User: The target is the PUB domain-containing protein from Phytophthora kernoviae.

Target sequence: MEWLKKKKDEAKQAAAKISNKRTAFRGDGNDPPRAISAAETLIKMLGNVVKNPQEEKFRKIRLSNAAIQSKLVAVPGAVDILAEAGFSKLELDGEVYLMLAADVFQVERVQSAIDRTEVALIQLQHDLA

Starting nanobody, numbered sequentially: QVQLQESGGGLEQAGDSLRLSCAASGLTVSRYGMGWFRQAPGKEREFVAYIFGSGGATYYTNSVKGRFTISRDNAKNTVYLQMNSLKPEDTAVYYCARRPLYLYGFSTENFDYWGQGTQVTVSS

Structure prediction before any mutation:
Amino acid sequence: MEWLKKKKDEAKQAAAKISNKRTAFRGDGNDPPRAISAAETLIKMLGNVVKNPQEEKFRKIRLSNAAIQSKLVAVPGAVDILAEAGFSKLELDGEVYLMLAADVFQVERVQSAIDRTEVALIQLQHDLA
Amino acid sequence: QVQLQESGGGLEQAGDSLRLSCAASGLTVSRYGMGWFRQAPGKEREFVAYIFGSGGATYYTNSVKGRFTISRDNAKNTVYLQMNSLKPEDTAVYYCARRPLYLYGFSTENFDYWGQGTQVTVSS
């Protein structure tokens, strides 16, 4: 009971951060190595959606996942890229997911989010040089 | 038949301008990222310029920034490279190429269709 409530609370907090923050991915104050890692992660995740459009697992992200929390949620603007690609919040059985529904999926929309993220990645790498 | 065909190369003097074209047939350039590469004699093929499939963003290698402009005309299924202020070090065979949607980066292995190339020679 306590563990399940903790997981639900963590999911609610993650969802609130998403709904209340629309931050530019290149946002001020980001640690460039962390922002670069987030950009690379986003490109790979979204690239899997484009490469394997029939694989539903690539269109479902559990927000309480520790790697998702540390690599994406903790980086301002990173989760907003998923929203641009068409992912939306879904609460199911006490968990919060970002889902790209099959009827929302458009290759062009996902690719546009990938392209924007790559542009940001290039700028971040340039800022480190 | 799937083909990218470059044209517009030639012999120029330093300081001149030249426009290259890359016409696609059997494949589309719209929605895809397109790039220009060049290969000087005895050297590896190197990245020159890229135009993203969405948003119109562009990216250039440092030695051509401010001198070269990549553009596309989706209605003509064609990509262009406008080369201004040409230098002798711009002498090379120029290739256009298309990148698959799910790939990223500007290494030659990230591109799956290539043209045959067009020669640009710039004399002093």
């Amino acid at each position: 009971m306590e563990w399940l409530k903790k997981k639900k609370d963590e999911a609610k907090q993650a969802a609130a951060k998403i709904s209340n923050k629309r931050t530019a991915f290149r946002g001020d104050g980001n640690d460039p190595p962390r922002a670069i890692s987030a950009a690379e992660t986003l490109i790979k995740m979204l690239g899997n959606v484009v490469k394997n459009p029939q694989e539903e697992k690539f269109r479902k992200i559990r927000l309480s996942n520790a790697a998702i929390q540390s690599k994406l949620v903790a980086v301002p603007g990173a989760v907003d890229i998923l929203a641009e690609a068409g992912f939306s919040k879904l609460e199911l059985d006490g968990e919060v997911y970002l889902m790209l529904a099959a009827d929302v999926f458009q290759v062009e929309r996902v690719q546009s989010a990938i392209d924007r993220t790559e542009v940001a990645l290039i700028q971040l790498q340039h800022d480190l040089a | 038949q799937v083909q990218l065909q470059e044209s517009g190369g030639g012999l120029e003097q330093a300081g001149d301008s030249l426009r290259l074209s890359c016409a696609a047939s059997g494949l589309t350039v719209s929605r895809y990222g397109m790039g220009w590469f060049r290969q000087a004699p005895g050297k590896e093929r190197e990245f020159v310029a890229y135009i993203f499939g969405s948003g119109g963003a562009t990216y250039y290698t440092n030695s051509v920034k401010g001198r070269f402009t990549i553009s596309r005309d989706n209605a003509k299924n064609t990509v262009y490279l406008q080369m201004n202020s040409l230098k002798p070090e711009d002498t090379a065979v120029y290739y256009c190429a298309r990148r698959p949607l799910y790939l990223y980066g500007f290494s030659t292995e990230n591109f799956d269709y290539w043209g045959q190339g067009t020669q640009v020679t710039v004399s002093s």

Model: All structures and binding outcomes here are computed predictions, not measurements.

User: The binder's Phe52, in CDR2, rests against the target's Asp115, Glu118 and Val119. What does Phe52Asn do?

Model: It is expected to hurt badly, and no reliable pose emerges. A small amide probably cannot cover the helix surface as the ring does.

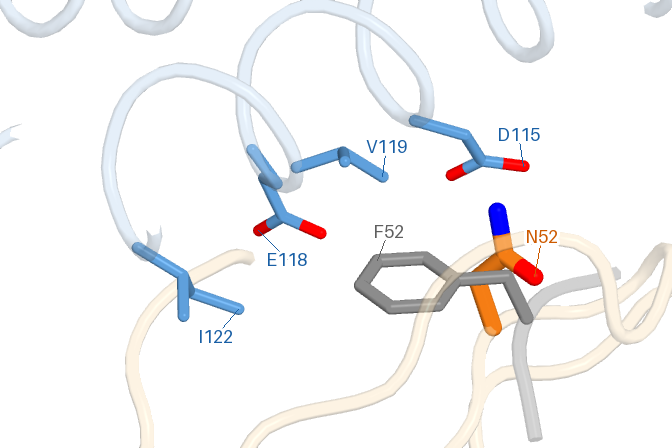
Phe52Asn, with the old side chain gray, the new one orange, and target Asp115, Glu118, Val119 and Ile122 blue. In every panel, a dashed line is a polar contact in that particular model; only those that persist from model to model count as bonds in the text.

User: In CDR1, Arg31 forms a salt bridge with target Glu108. What about Arg31Gln?

Model: Predicted binding is about the same, so the starting design remains the template. Gln31 touches Glu108 and hydrogen-bonds to it, suggesting that the charge is dispensable.

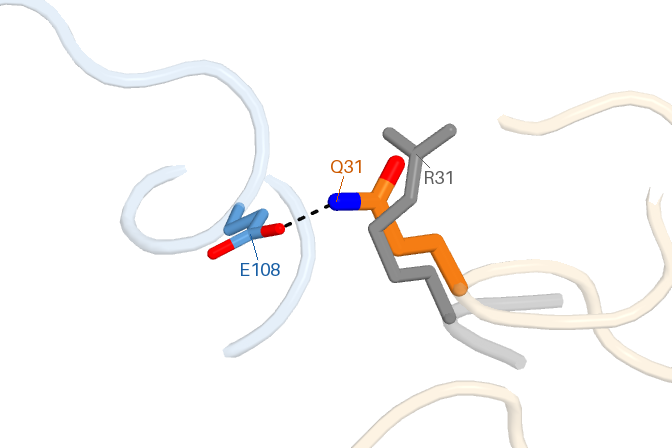
Arg31Gln beside target Glu108.

User: In CDR3, Arg99 makes a salt bridge to target Glu118, while Tyr104 lies against target Ile43 and Glu118. How does Arg99Tyr/Tyr104Trp fare?

Model: This variant is expected to be a far weaker binder. It cannot be placed confidently; the lost charge pair, the larger ring at 104, or both could be responsible.

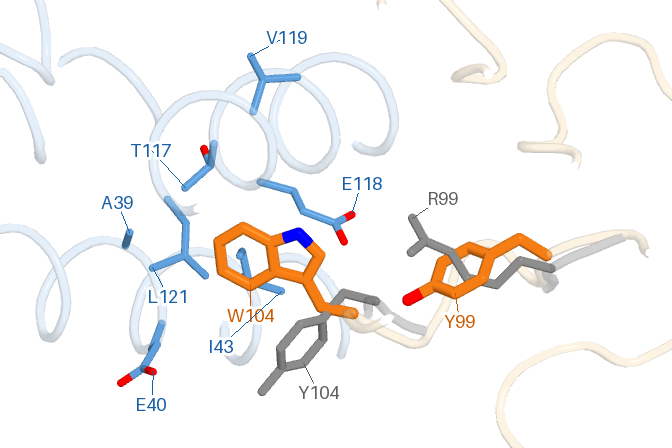
Arg99Tyr/Tyr104Trp overlaid on the template's pose, near target Ile43, Glu118 and Leu121.

User: And Phe52Lys, replacing the ring that covers target Asp115, Glu118 and Val119?

Model: Lysine is expected to hurt greatly, leaving no dependable pose. Despite the nearby acids, a positive charge seems no substitute for a broad ring.

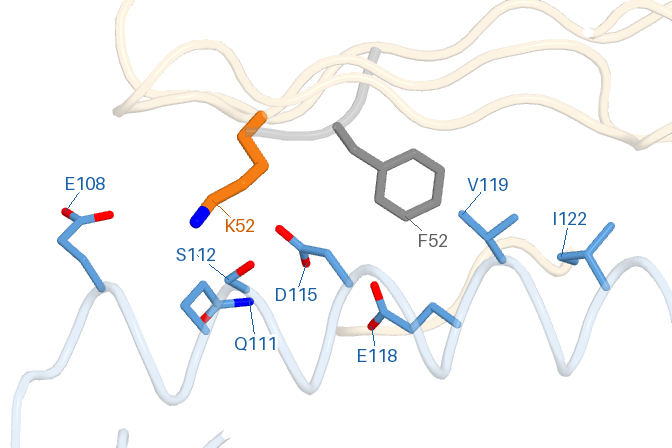
Phe52Lys near target Asp115, Glu118 and Val119.

User: Tyr102Ser/Tyr104Ile removes two CDR3 rings, the first touching target Lys51, the second target Ile43 and Glu118. What follows?

Model: The pair is expected to help, and this variant becomes the template. Ser102 sits against target Gly47 and Val50 and makes a backbone hydrogen bond to Gln111, while binder Leu101 loses its own. Ile104 keeps both of the tyrosine's partners. Smaller side chains may let the loop settle closer, though neither edit is isolated.

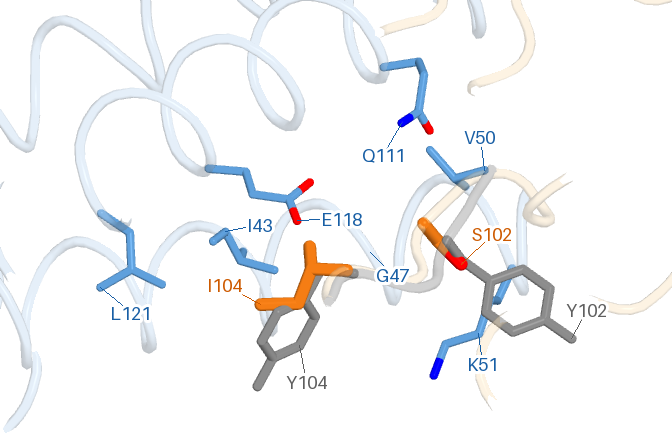
Tyr102Ser/Tyr104Ile, with the old binder overlaid on the new pose, near target Ile43, Gly47, Val50 and Gln111.

User: What if Phe52Val puts a branched side chain where the ring meets target Asp115, Glu118 and Val119?

Model: A much weaker binder is expected, with no trustworthy pose. Hydrophobicity alone appears insufficient, since valine lacks the ring's reach and area.

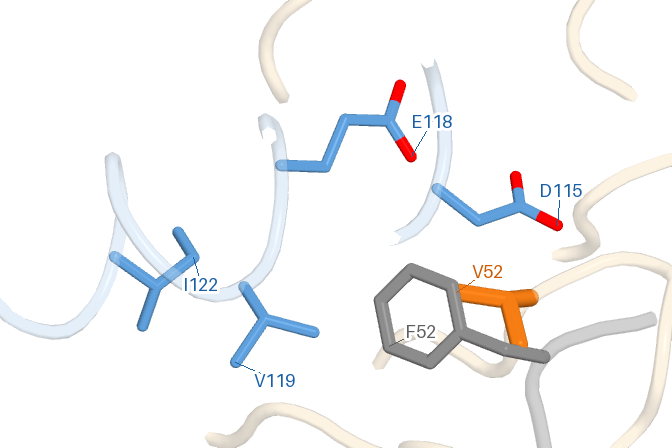
Phe52Val facing target Asp115, Glu118 and Val119.

User: Arg99Asn/Ser102Asn changes the salt bridge partner of target Glu118 and the serine beside target Gly47, Val50 and Gln111. What is predicted?

Model: Together they are expected to hurt severely, and the binder's placement is uncertain. Losing Arg99 is again a plausible cause, but the second edit could contribute.

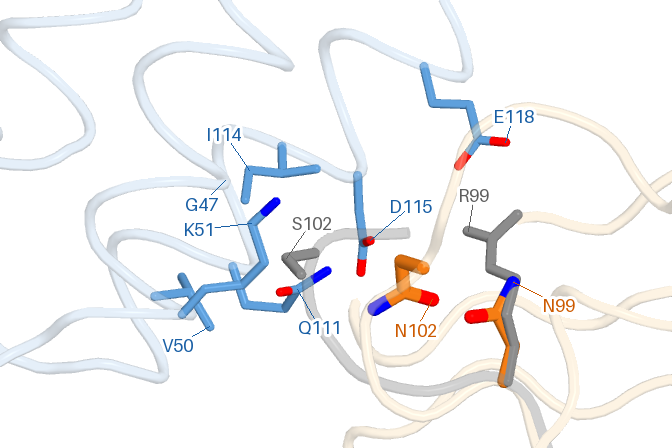
Arg99Asn/Ser102Asn overlaid on the template's pose, near target Gly47, Val50, Gln111 and Glu118.

User: Gly55 in CDR2 has no consistent target contact. Does Gly55Ser matter?

Model: It is expected to hurt a great deal. Serine gains no lasting contact, binder Arg31 loses its packing against target Glu108, and binder Ser54 loses its backbone hydrogen bond to target Asp115. The turn may need backbone angles that glycine adopts most easily.

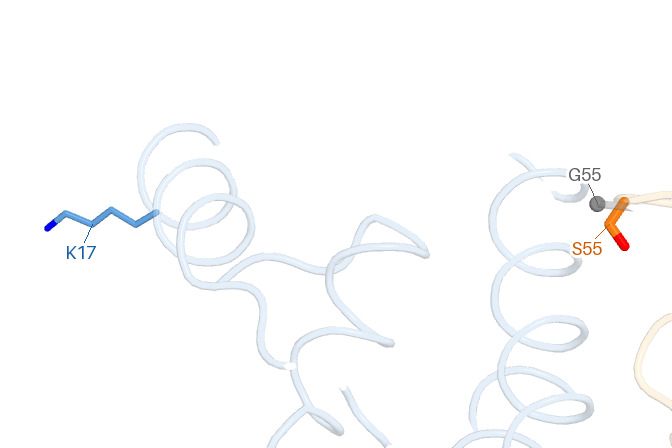
Gly55Ser with target Lys17.

User: Consider Gly56Leu/Tyr59Lys/Ser102Trp. In CDR2, Gly56 has no regular partner, while Tyr59 touches target Ile122 and hydrogen-bonds to His126. Ser102 meets target Gly47, Val50 and Gln111.

Model: This is expected to be a much weaker binder. The pose shifts: Leu56 only grazes target Ser112, Lys59 only grazes Ile122, and Trp102 lies against Gly47 and Lys51 without the Gln111 bond. Binder Ser54 gains packing against target Asp115, but the losses probably outweigh it. No single edit can be blamed.

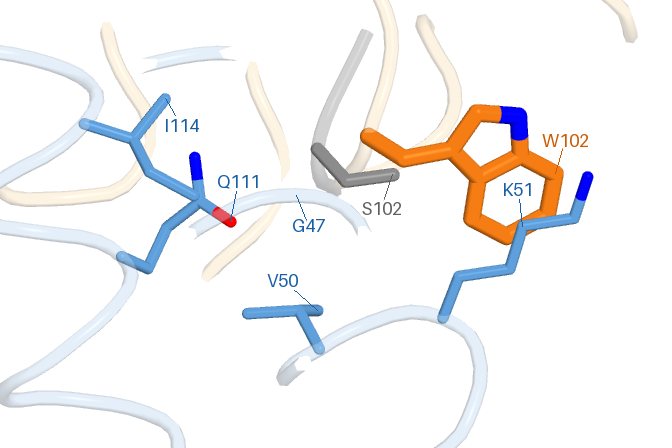
Ser102Trp near target Gly47, Val50, Lys51 and Gln111.

User: In the template, binder Arg31 leans on target Glu108. How about Arg31Tyr?

Model: The edit is expected to hurt substantially. Tyr31 hardly contacts Glu108, and binder Tyr59 loses its hydrogen bond to target His126. A rigid ring may fit here less readily than a flexible chain.

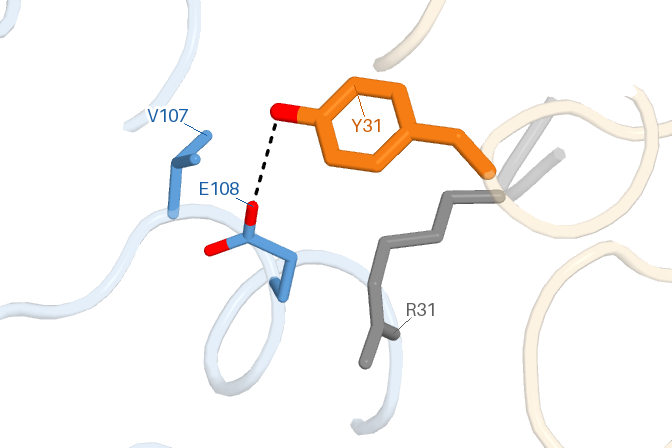
Arg31Tyr beside target Val107 and Glu108.

User: And Arg31Met, at that same contact with target Glu108?

Model: A stronger binder is expected, and Met31 joins the template. It touches target Val107 as well as Glu108, so a flexible, nonpolar chain probably adds useful packing. Binder Tyr59 loses its bond to target His126 here too, suggesting that bond is not essential.

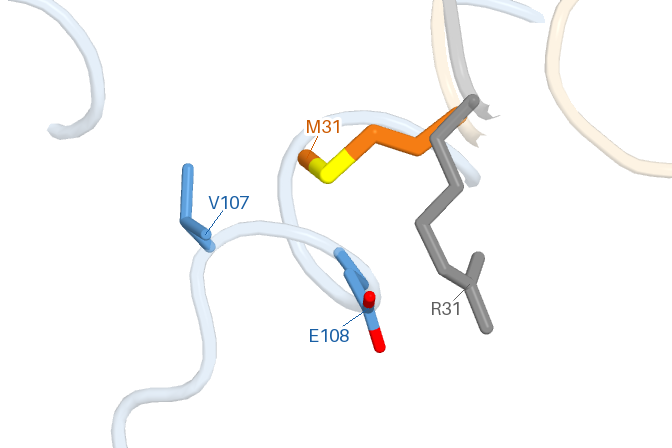
Arg31Met beside target Val107 and Glu108.

User: Gly53 in CDR2 just brushes target Asp115. What happens with Gly53Trp?

Model: It is expected to hurt sharply, and no convincing pose is found. There is probably no room for an indole so near the helix.

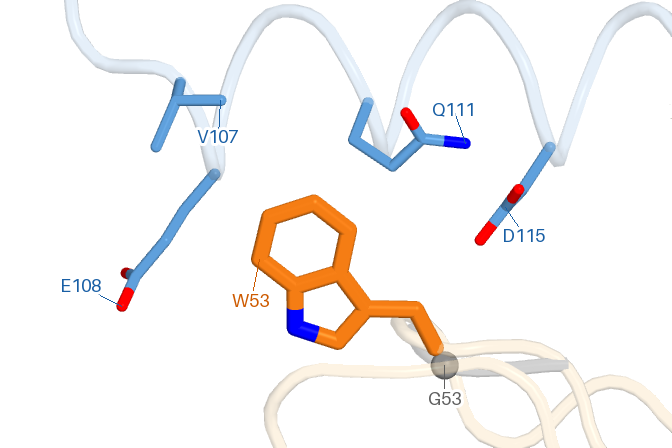
Gly53Trp near target Val107, Glu108, Gln111 and Asp115.

User: What about Leu101Phe/Ser102Ala/Phe106Tyr in CDR3? Leu101 contacts target Val50 and Gln111, Ser102 contacts those and Gly47, and Phe106 contacts target Ile122.

Model: Little difference is expected, so the template stays. Phe101 adds target Val107, Ala102 adds Lys51 while keeping the backbone bond to Gln111, and Tyr106 hydrogen-bonds to Glu118. However, binder Met31 loses Val107, and binder Gly105 loses its backbone bond to Glu118. The gains and losses seem to cancel.

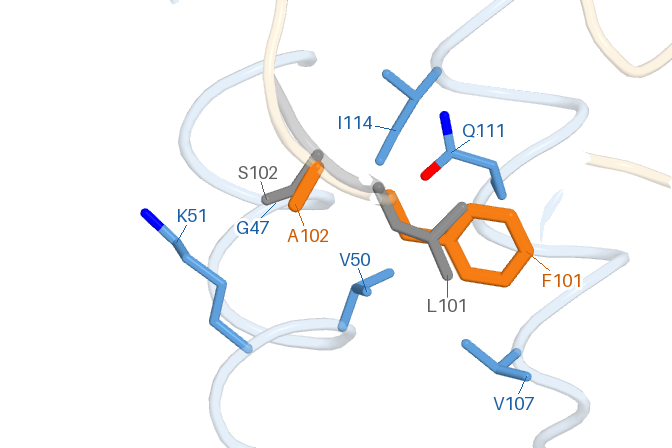
Leu101Phe/Ser102Ala near target Gly47, Val50, Lys51, Val107 and Gln111.

User: Pro100 in CDR3 makes no persistent contact with the target. How does Pro100Leu do?

Model: It is expected to give a far weaker binder. Leu100 finds no steady partner either, and binder Ser102 gains contact with target Lys51, so contacts do not explain the result. Proline may hold the loop in shape.

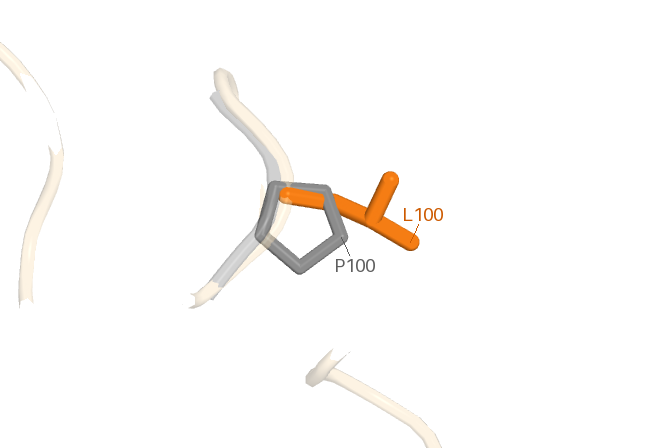
Pro100Leu, with no target residue near enough to draw.

User: Leu103, also in CDR3, only skims target Glu118. What of Leu103Ile?

Model: That edit is expected to help and is carried forward. Ile103 touches Glu118 just as lightly, leaving the gain unexplained by contacts.

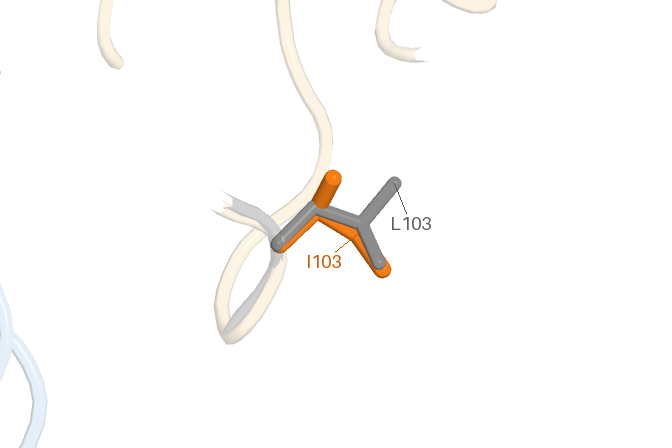
Leu103Ile, with no target residue within drawing range.

User: How does Phe52Trp/Ala57Tyr/Ser107Thr compare? Phe52 covers target Asp115, Glu118 and Val119, Ala57 in CDR2 grazes Val119, and binder Ser107 in CDR3 has no stable partner.

Model: This variant is expected to be a stronger binder and becomes the template. Trp52 keeps the ring's contacts, reaches target Ile122 and hydrogen-bonds to Glu118. Tyr57 settles against Val119, while Thr107 remains unengaged. The larger aromatics plausibly cover more of the helix, though the three contributions cannot be separated.

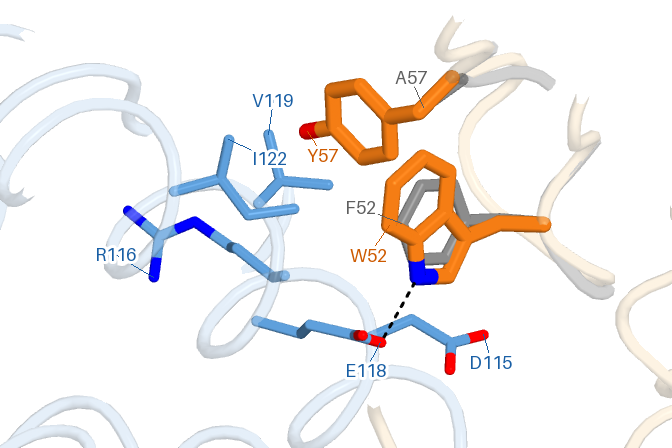
Phe52Trp/Ala57Tyr near target Asp115, Glu118, Val119 and Ile122.

User: In CDR3, Ile103 brushes target Glu118, and Gly105 hydrogen-bonds to it through the backbone. What does Ile103Phe/Gly105Ile do?

Model: The pair is expected to hurt heavily, with no reliable pose. A branched side chain at 105 may distort the backbone that meets Glu118, although Phe103 could also interfere.

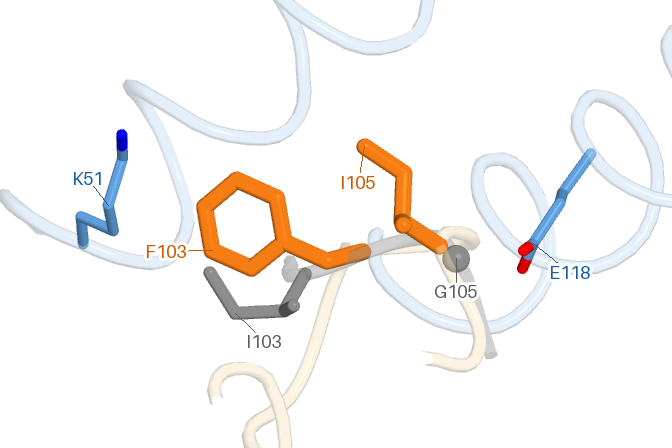
Ile103Phe/Gly105Ile overlaid on the template's pose, with target Lys51 and Glu118.

User: Which design is best overall?

Model: The template carrying Arg31Met/Phe52Trp/Ala57Tyr/Tyr102Ser/Leu103Ile/Tyr104Ile/Ser107Thr. It is expected to be a much stronger binder than the start, and its interface is predicted confidently.

Final sequence: QVQLQESGGGLEQAGDSLRLSCAASGLTVSMYGMGWFRQAPGKEREFVAYIWGSGGYTYYTNSVKGRFTISRDNAKNTVYLQMNSLKPEDTAVYYCARRPLSIIGFTTENFDYWGQGTQVTVSS

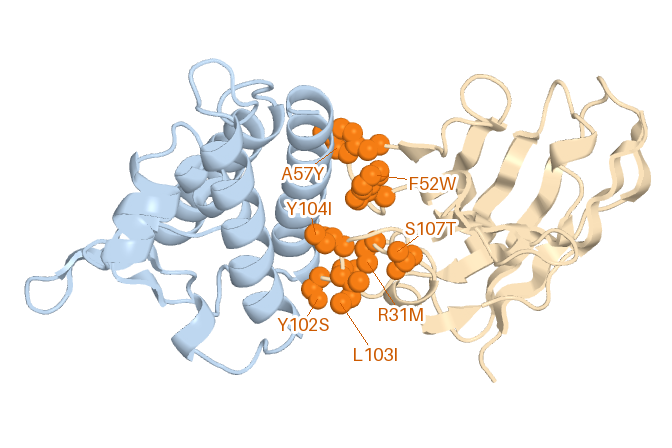
The final complex, with the target pale blue, the binder pale orange, and side chains that differ from the start as orange spheres.

User: What does this target want from a binder?

Model: The predictions favor aromatic cover over the target helix from Asp115 to Ile122, supplied by binder Trp52, Tyr57, Tyr59 and Phe106. Target Glu118 is the polar hub, meeting binder Arg99, Trp52 and the Gly105 backbone, while binder Ser54 hydrogen-bonds to target Asp115.

They also favor a flexible, nonpolar chain at binder position 31, against target Val107 and Glu108. In CDR3, a hydrophobic residue at 101, a small one at 102 and isoleucine at 104 suit the target's Ile43, Gly47 and Val50 patch, and isoleucine is preferred to leucine at 103.

In the binder, they argue against small or charged replacements at 52, tyrosine at 31, and disturbing Gly53, Gly55 or Pro100. Arg99 and Gly105 also look worth keeping, though that evidence comes only from combined edits.